# Varying an antibody against a hemerythrin-like domain

The antibody Fv followed here covers a mostly helical surface of a hemerythrin-like domain-containing protein. Acidic side chains are spread across this surface, among aliphatic patches, a tyrosine and a histidine, and a few loop residues complete the site. Every structure and binding outcome described is a computational prediction, and none comes from an experiment.

Target sequence: MQFQTKMKALRILENEHMLIRSLLHEWYQIMVDVKSTEAMLSKYHKLKLLKEKVTEFLPILDKHQAKEERFFFPVLGSYIGTGQGPILTIEAEHDEMAQYFNHFIGVTNMMELSVEDINLLLNDLNEGYEICMVHMYKEESVLFTMAEKIFKIKDEELLLEALNTKII

Starting antibody: VH: EVQLVQSGAEVKKPGSSVKVSCKASGYFSTLYSIHWVRQAPGQGLEWIGEIDPADDKTNYNQKFKDRATLTVDKSTSTAYMELSSLRSEDTAVYYCARNQSIPYKIRTLGIWGQGTLVTVSS VL: DIQMTQSPSSVSASVGDRVTITCKASQGISITLAWYQQKPGKSPKLLIYAAHRLESGVPSRFSDSGSGTDFTLTISSLQPEDFATYFCQQYRSNPLTFGGGTKVEIK

The predicted pose of the binder on its target:
Amino acid sequence: MQFQTKMKALRILENEHMLIRSLLHEWYQIMVDVKSTEAMLSKYHKLKLLKEKVTEFLPILDKHQAKEERFFFPVLGSYIGTGQGPILTIEAEHDEMAQYFNHFIGVTNMMELSVEDINLLLNDLNEGYEICMVHMYKEESVLFTMAEKIFKIKDEELLLEALNTKII
Amino acid sequence: EVQLVQSGAEVKKPGSSVKVSCKASGYFSTLYSIHWVRQAPGQGLEWIGEIDPADDKTNYNQKFKDRATLTVDKSTSTAYMELSSLRSEDTAVYYCARNQSIPYKIRTLGIWGQGTLVTVSS
Amino acid sequence: DIQMTQSPSSVSASVGDRVTITCKASQGISITLAWYQQKPGKSPKLLIYAAHRLESGVPSRFSDSGSGTDFTLTISSLQPEDFATYFCQQYRSNPLTFGGGTKVEIK
């Protein structure tokens, strides 16, 4: 079932997921192009472009996730708890994604890489991409669905004000 | 594919030291941390520590901090674990293992050496 | 140090059986848990990490569940090659610590 929230506050988060998926797709295509490029000078040039795009992407993801952690998760957690279960898992995935993306940026800033190391790094970045794609699906299919069933009018009013900030 | 090949079994007297080697075959990458874990006969696994080959930074289990020394020789793609002041309780199989993931905080052990039996007896 | 407690210490099962192994952390570790398989005389092999991600080449009959302190490894239909000892490991904090192991034996 494809999620489509009726709640305006959750629509903000859903629309931000659409933007994040678009940005993920953009640099994912560059990553594929780096993998398929055999000429070394061209490969390094494309890797630099990939690094630039991931570097531009990460603050946008971070702002989105900070809104979830600061506002959405505490409200949902007041109903379903945060010590175990879906909120704990989803918050842990935020930390894990950050490890993959920050490490990719950090390594590509600090050293000239062999072709073999580039390929290993791209595999690791692909793991971060896959985690992020699945993560957003879980939030939409599980957490947003729960929230629509559980949240009261006061919760929606609070969140609509709190979440209505730009991530670009 | 990378394999980790360890040095052979050793028999040591109490109070002595042992140095176990762990040589990478295939492509060696300094992007991955190397860990050391031991397993006493019939017992569970115990983490000794880790080393980052890029900068030689180490993290030790406090239990071993004063006796264990981890090093890497990048020119030979070989990691080393030295354990001093050996006691009979140090009798175990010692494993080297490479971190599965490049991010150093995701510390899961994806590639393991075959193990080195160190026996400490008088 | 975070203590990892596994149960049972052993289980006897037949090919085709569903096997469940539990692992409990002495304090919250979020999802930072891995599972290993070890056959006699062999080194451990990573199966699952970050709660639910299968290592490449691991059969889909292996799955896990849990977060926080309580974790479960499930083998949905036991195969002959699955008779081994299984360990959990936390990587939330230093030192890395392992469960005591669960031996899965043929009935």

Antibody residues carry the prefix H: for the heavy chain or L: for the light chain, while target residues have no prefix. Numbering runs sequentially along each chain and follows no antibody scheme.

At the start, CDR-H1 lies around Asp117, CDR-H3 covers Gln99, Tyr100, His103 and Asp124, and the light chain reaches from Gly85 to Glu96 and across to Glu127 and Ile131. Each mutant is made from and compared with the current lead, initially the starting antibody.

## 1. H:Ile102 to proline

Changing isoleucine 102 to proline in CDR-H3 is predicted to weaken binding. H:Ile102 rests against His103, Leu120, Leu121 and Asp124, whereas the mutant cannot be placed reliably on the target. Proline offers less reach and restricts the backbone, either of which may disturb the loop. The starting antibody remains the current lead.

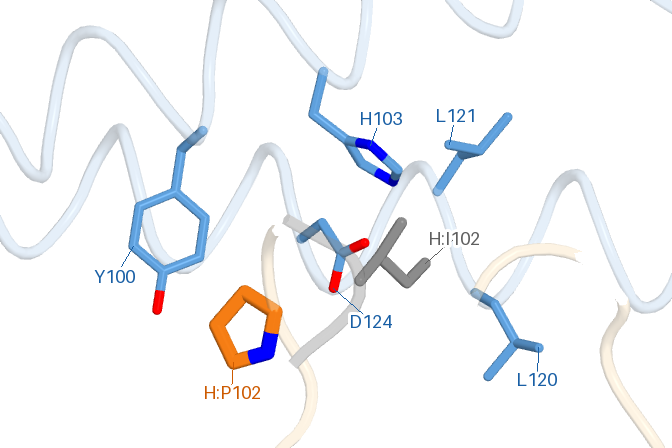
H:Ile102 (gray) is changed to proline (orange), with target residues Tyr100, His103, Leu120, Leu121 and Asp124 in blue. Throughout, dashed lines are the polar contacts of just the one model drawn; the text follows the consensus of the predictions, so the two can differ.

## 2. H:Tyr104 to histidine

With the CDR-H3 substitution of tyrosine 104 to histidine, predicted affinity increases greatly. The tyrosine has no consistent contact with the target, and the histidine only grazes His103. Elsewhere, L:Tyr91 gains a hydrogen bond to Glu96. These small differences hardly explain so large an effect, though a smaller ring might let the loop settle more comfortably. H:His104 is carried forward.

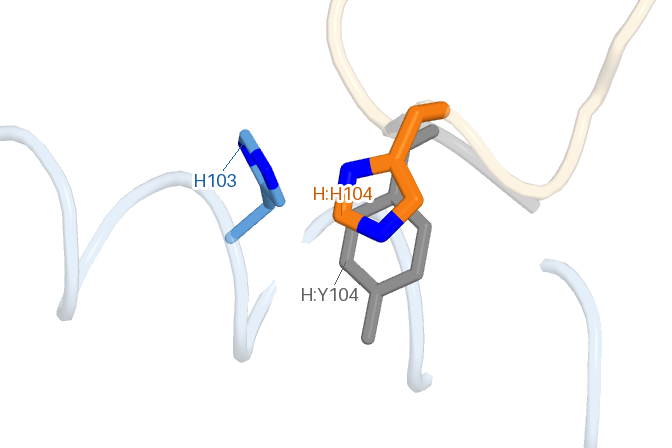
H:Tyr104 is changed to histidine, shown with target His103.

## 3. H:Gln100 to arginine

Also in CDR-H3, glutamine 100 to arginine is predicted to be beneficial. The glutamine has no lasting partner on the target, but the longer, positively charged arginine forms a salt bridge with Glu127. The light chain adjusts too: relative to the current lead, L:Arg53 gains salt bridges with Glu93 and Glu96, while L:Tyr91 loses its hydrogen bond to Glu96. A better charge match to this acidic region is the likely reason for the gain. H:Arg100 joins H:His104 in the current lead.

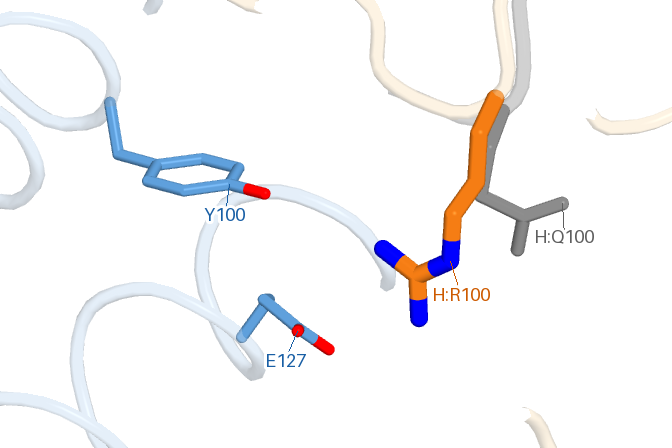
H:Gln100 is changed to arginine, shown with target Tyr100 and Glu127.

## 4. H:Ile102 to arginine

The mutant taking heavy-chain isoleucine 102 to arginine is predicted to bind much worse. In the current lead, the isoleucine touches Leu120, Leu121 and Asp124, and its backbone hydrogen-bonds to Asp124. Arginine adds contact with His103, a salt bridge with Asp124 and a hydrogen bond to the Leu120 backbone, but gives up Leu121 and the backbone bond to Asp124.

Farther away, Glu127 loses both H:Arg100 and L:Tyr49, H:Leu31 replaces H:Tyr27 against Leu120, and the L:Ser67 backbone bonds to Gln84. Fitting in this long side chain seems to cost more across the interface than its new salt bridge returns. The substitution is dropped.

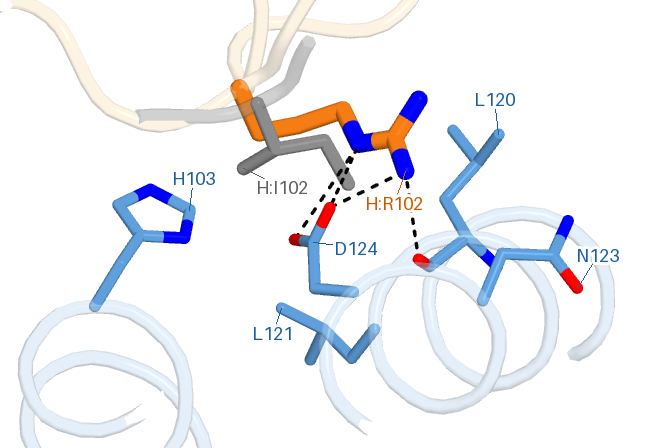
H:Ile102 is changed to arginine, shown with target His103, Leu120, Leu121, Asn123 and Asp124.

## 5. H:Ile102 to glutamine

At the same position, isoleucine 102 to glutamine is predicted to strengthen binding. Glutamine gives up the nonpolar contacts with Leu120 and Leu121, but still lies against Asp124 and keeps its backbone bond to that residue. It also settles against His103 and forms hydrogen bonds to His103 and the Leu120 backbone. A neutral amide can both donate and accept hydrogen bonds, so it probably satisfies these polar groups without the disruption seen with arginine. The current lead now includes H:Gln102.

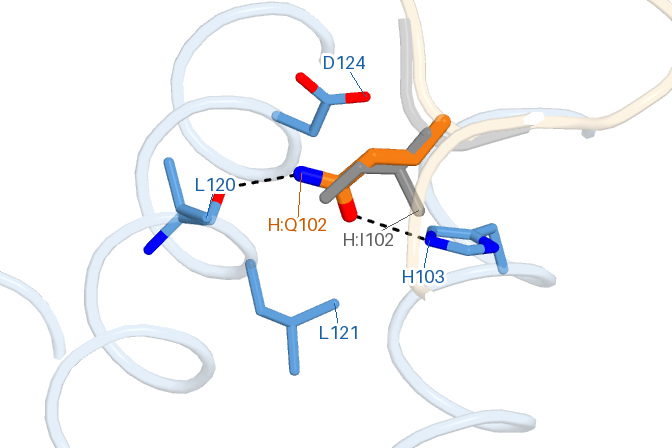
H:Ile102 is changed to glutamine, shown with target His103, Leu120, Leu121 and Asp124.

## 6. H:Leu31 to phenylalanine

In CDR-H1, leucine 31 to phenylalanine is predicted to be strongly deleterious. The leucine sits against Val107 and Asp117. Phenylalanine keeps Asp117 but trades Val107 for Leu113, and the antibody shifts on the target. Although both side chains are hydrophobic, the broad, rigid ring apparently cannot fit where leucine does. H:Leu31 stays.

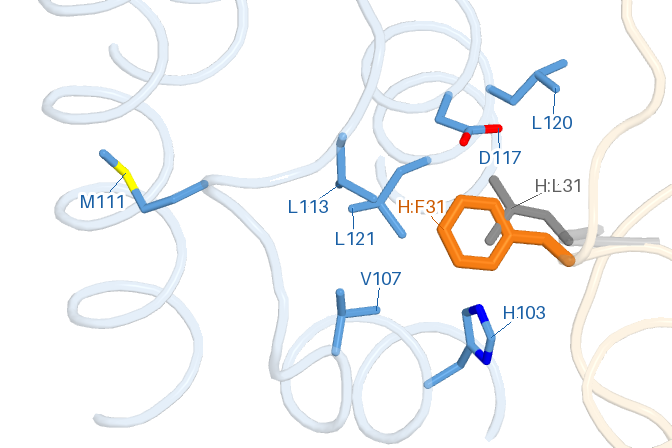
H:Leu31 is changed to phenylalanine, shown with target residues including Val107, Leu113 and Asp117.

## 7. H:Gln102 to phenylalanine

On changing glutamine 102 to phenylalanine in CDR-H3, predicted affinity decreases sharply. The ring retains contact with His103 and Asp124 and extends to Val107 and Leu121, while H:Tyr32 comes against Leu120. The backbone bond to Asp124 survives, but the hydrogen bonds to His103 and the Leu120 backbone disappear. Extra nonpolar contact seems a poor exchange for them, and the current lead keeps its glutamine.

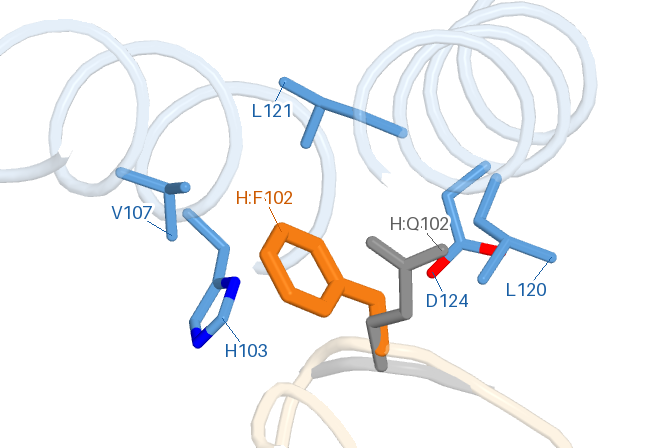
H:Gln102 is changed to phenylalanine, shown with target His103, Val107, Leu120, Leu121 and Asp124.

## 8. H:Ile106 to serine

The CDR-H3 mutant with isoleucine 106 to serine underperforms badly in silico. H:Ile106 leans on Gln99 and Tyr100. With serine, no dependable bound arrangement emerges, so its contacts cannot be read. A small hydroxyl side chain presumably fails to replace the nonpolar surface that isoleucine offers Tyr100. The isoleucine is retained.

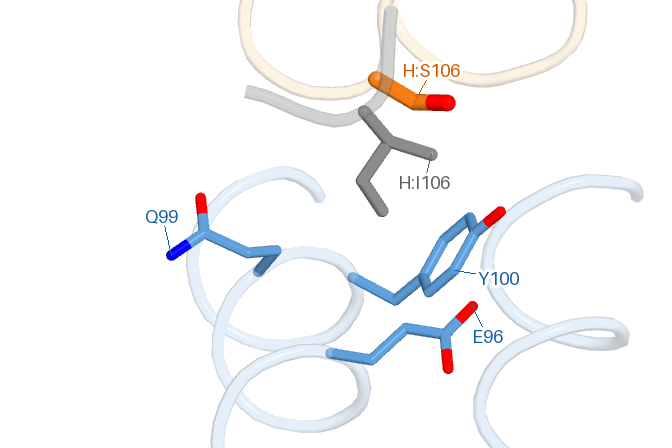
The H:Ile106 to serine mutant is laid onto the current lead's pose, with target Glu96, Gln99 and Tyr100.

## 9. H:Leu31 to asparagine

Back in CDR-H1, leucine 31 to asparagine is predicted to weaken binding greatly. Where leucine meets Val107 and Asp117, the asparagine mutant has no trustworthy placement. Asparagine is close to leucine in size but polar. Together with the phenylalanine result, this suggests that the position needs both nonpolar character and a suitable shape. The current lead is unchanged.

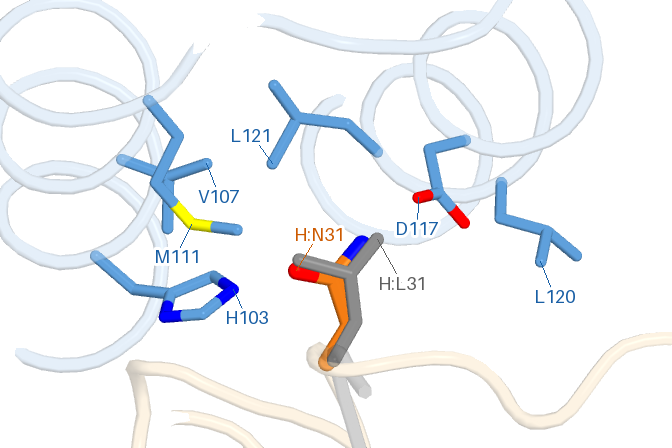
The H:Leu31 to asparagine mutant is overlaid on the current lead's pose, with target residues including Val107 and Asp117.

## 10. H:Ser101 to isoleucine

Serine 101 to isoleucine, in CDR-H3, gives a mutant predicted to bind far worse. The serine both touches and hydrogen-bonds to Tyr100. Isoleucine contacts Tyr100 and Asp124 but has no hydroxyl to offer. Its neighbor H:Gln102 also loses the bond to the Leu120 backbone, although H:Tyr32 gains contact with Leu120. The branched side chain may therefore both remove a polar interaction and displace the next residue. H:Ser101 is kept.

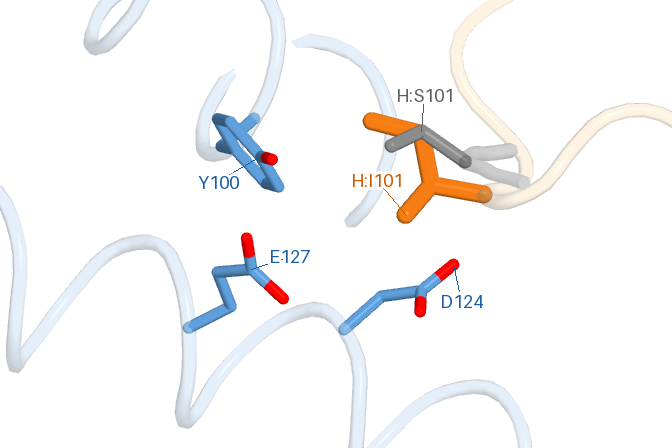
H:Ser101 is changed to isoleucine, shown with target Tyr100, Asp124 and Glu127.

## 11. H:Ser29 to histidine

The CDR-H1 substitution of serine 29 to histidine is predicted to be highly deleterious. Serine hydrogen-bonds to Asp117, while the mutant's position on the target is too uncertain to assign contacts. Histidine can also donate a hydrogen bond, but its ring probably cannot match the close approach of a short hydroxyl. The serine remains.

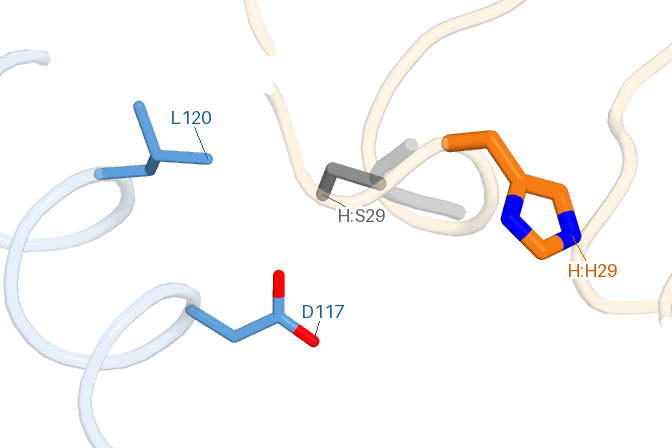
The H:Ser29 to histidine mutant is superimposed on the current lead's pose, with target Asp117 and Leu120.

## 12. H:Gln102 to proline

With heavy-chain glutamine 102 to proline, predicted affinity decreases steeply. Proline still touches His103 and Asp124, and H:Tyr32 picks up Leu120, but the hydrogen bonds to His103, Asp124 and the Leu120 backbone are all gone. This fits proline's chemistry, since it has neither a polar side chain nor a backbone NH. The substitution is not carried forward.

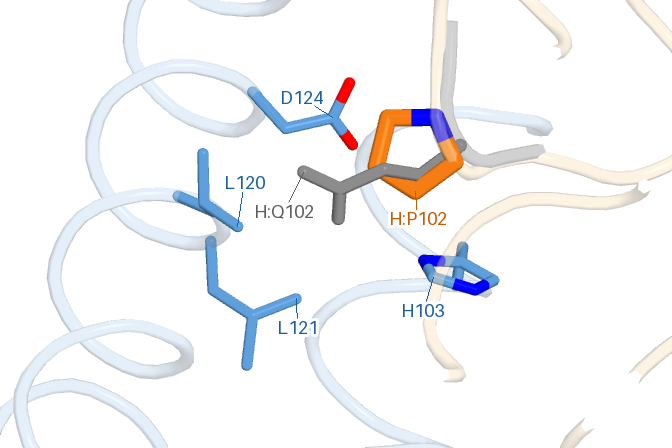
H:Gln102 is changed to proline, shown with target His103, Leu120, Leu121 and Asp124.

## 13. H:Tyr27 to asparagine

Taking tyrosine 27 to asparagine in CDR-H1 yields a mutant that underperforms by a wide margin in silico. The tyrosine lies along Glu116, Asp117 and Leu120 and hydrogen-bonds to Ser114 and Asp117. Asparagine reaches only Glu116, which it touches and hydrogen-bonds to. H:Tyr32 gains contact with Leu120, but that apparently cannot replace a broad ring with a polar tip. H:Tyr27 stays in the current lead.

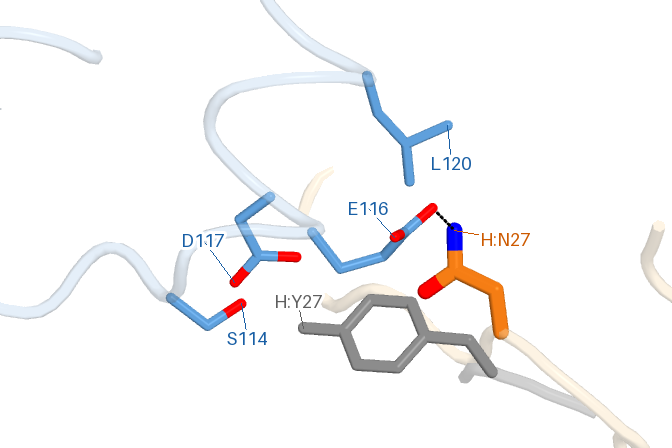
H:Tyr27 is changed to asparagine, shown with target Ser114, Glu116, Asp117 and Leu120.

## 14. L:Ile31 to serine

In CDR-L1, isoleucine 31 to serine is predicted to be roughly neutral. Contact with Thr89 and Ala92 gives way to a hydrogen bond to Thr89. Meanwhile, L:Arg53 swaps its salt bridge with Glu93 for one with Glu127, and H:Ile106 comes against Glu96. The gains and losses seem to cancel, and the current lead keeps L:Ile31.

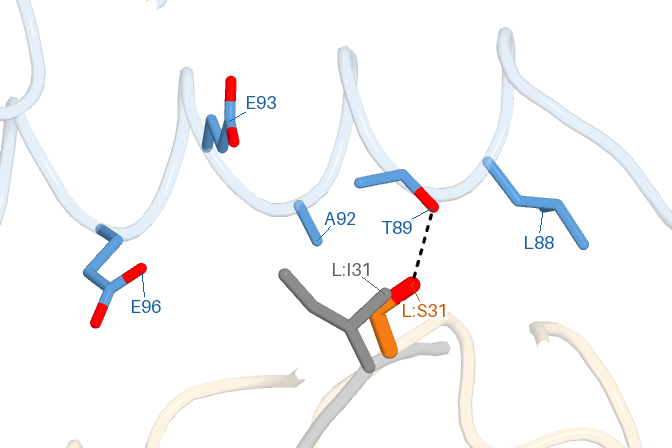
L:Ile31 is changed to serine, shown with target Leu88, Thr89, Ala92, Glu93 and Glu96.

## 15. H:Gln102 to tyrosine

Changing glutamine 102 to tyrosine in CDR-H3 is predicted to weaken binding severely. The ring meets His103, Val107 and Leu121, and the backbone bond to Asp124 persists, but the hydroxyl does not restore glutamine's bonds to His103 and the Leu120 backbone. H:Leu31 also loses Val107, perhaps crowded out by the ring. New contacts of H:Tyr32 with Leu120 and L:Tyr49 with Glu127 do not appear to compensate. H:Gln102 is retained.

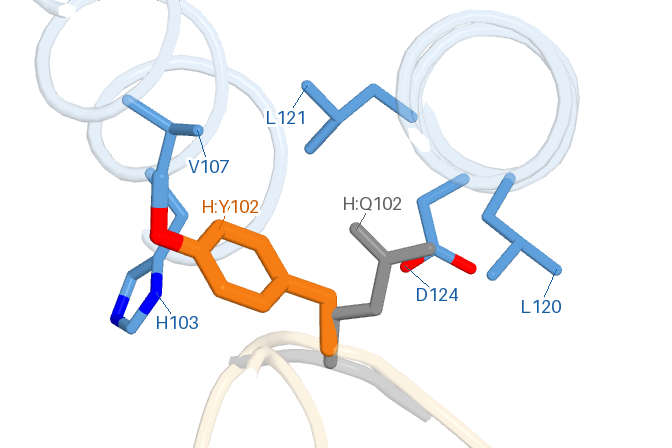
H:Gln102 is changed to tyrosine, shown with target His103, Val107, Leu120, Leu121 and Asp124.

## The best design and what the target favors

The best design of the series combines H:Arg100, H:Gln102 and H:His104. It is predicted to bind far better than the starting antibody, and its interface is modelled with confidence.

Final antibody: VH: EVQLVQSGAEVKKPGSSVKVSCKASGYFSTLYSIHWVRQAPGQGLEWIGEIDPADDKTNYNQKFKDRATLTVDKSTSTAYMELSSLRSEDTAVYYCARNRSQPHKIRTLGIWGQGTLVTVSS VL: DIQMTQSPSSVSASVGDRVTITCKASQGISITLAWYQQKPGKSPKLLIYAAHRLESGVPSRFSDSGSGTDFTLTISSLQPEDFATYFCQQYRSNPLTFGGGTKVEIK

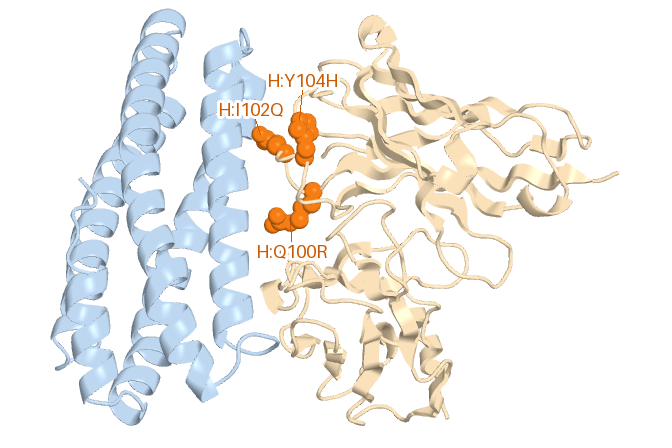
The final complex is shown with the target in pale blue, the antibody in pale orange and the side chains that differ from the start as orange spheres.

In CDR-H3, the predictions favor well-placed polar groups: a positive charge at H:100 facing Glu127, a small hydroxyl at H:101 for Tyr100, and a neutral amide at H:102 for His103 and the Leu120 backbone, with its own backbone free to bond to Asp124. Nonpolar bulk is favored at H:106, against Gln99 and Tyr100. Histidine is preferred to tyrosine at H:104, for reasons the contacts leave open.

In CDR-H1, they favor tyrosine at H:27 and serine at H:29, both bonding to Asp117, and a medium-sized aliphatic side chain at H:31 beside Val107. The light chain tolerates either isoleucine or serine at L:31. L:Arg53 pairs with Glu93 and Glu96 in the model, though its importance is untested.

The predictions argue against proline, arginine or aromatic rings at H:102, bulky replacements for H:Ser29 and H:Ser101, a large ring at H:31, and short polar side chains at H:27, H:31 or H:106. They also caution against judging a side chain by its own contacts alone, since a new salt bridge or hydrophobic contact can come with losses elsewhere in the interface.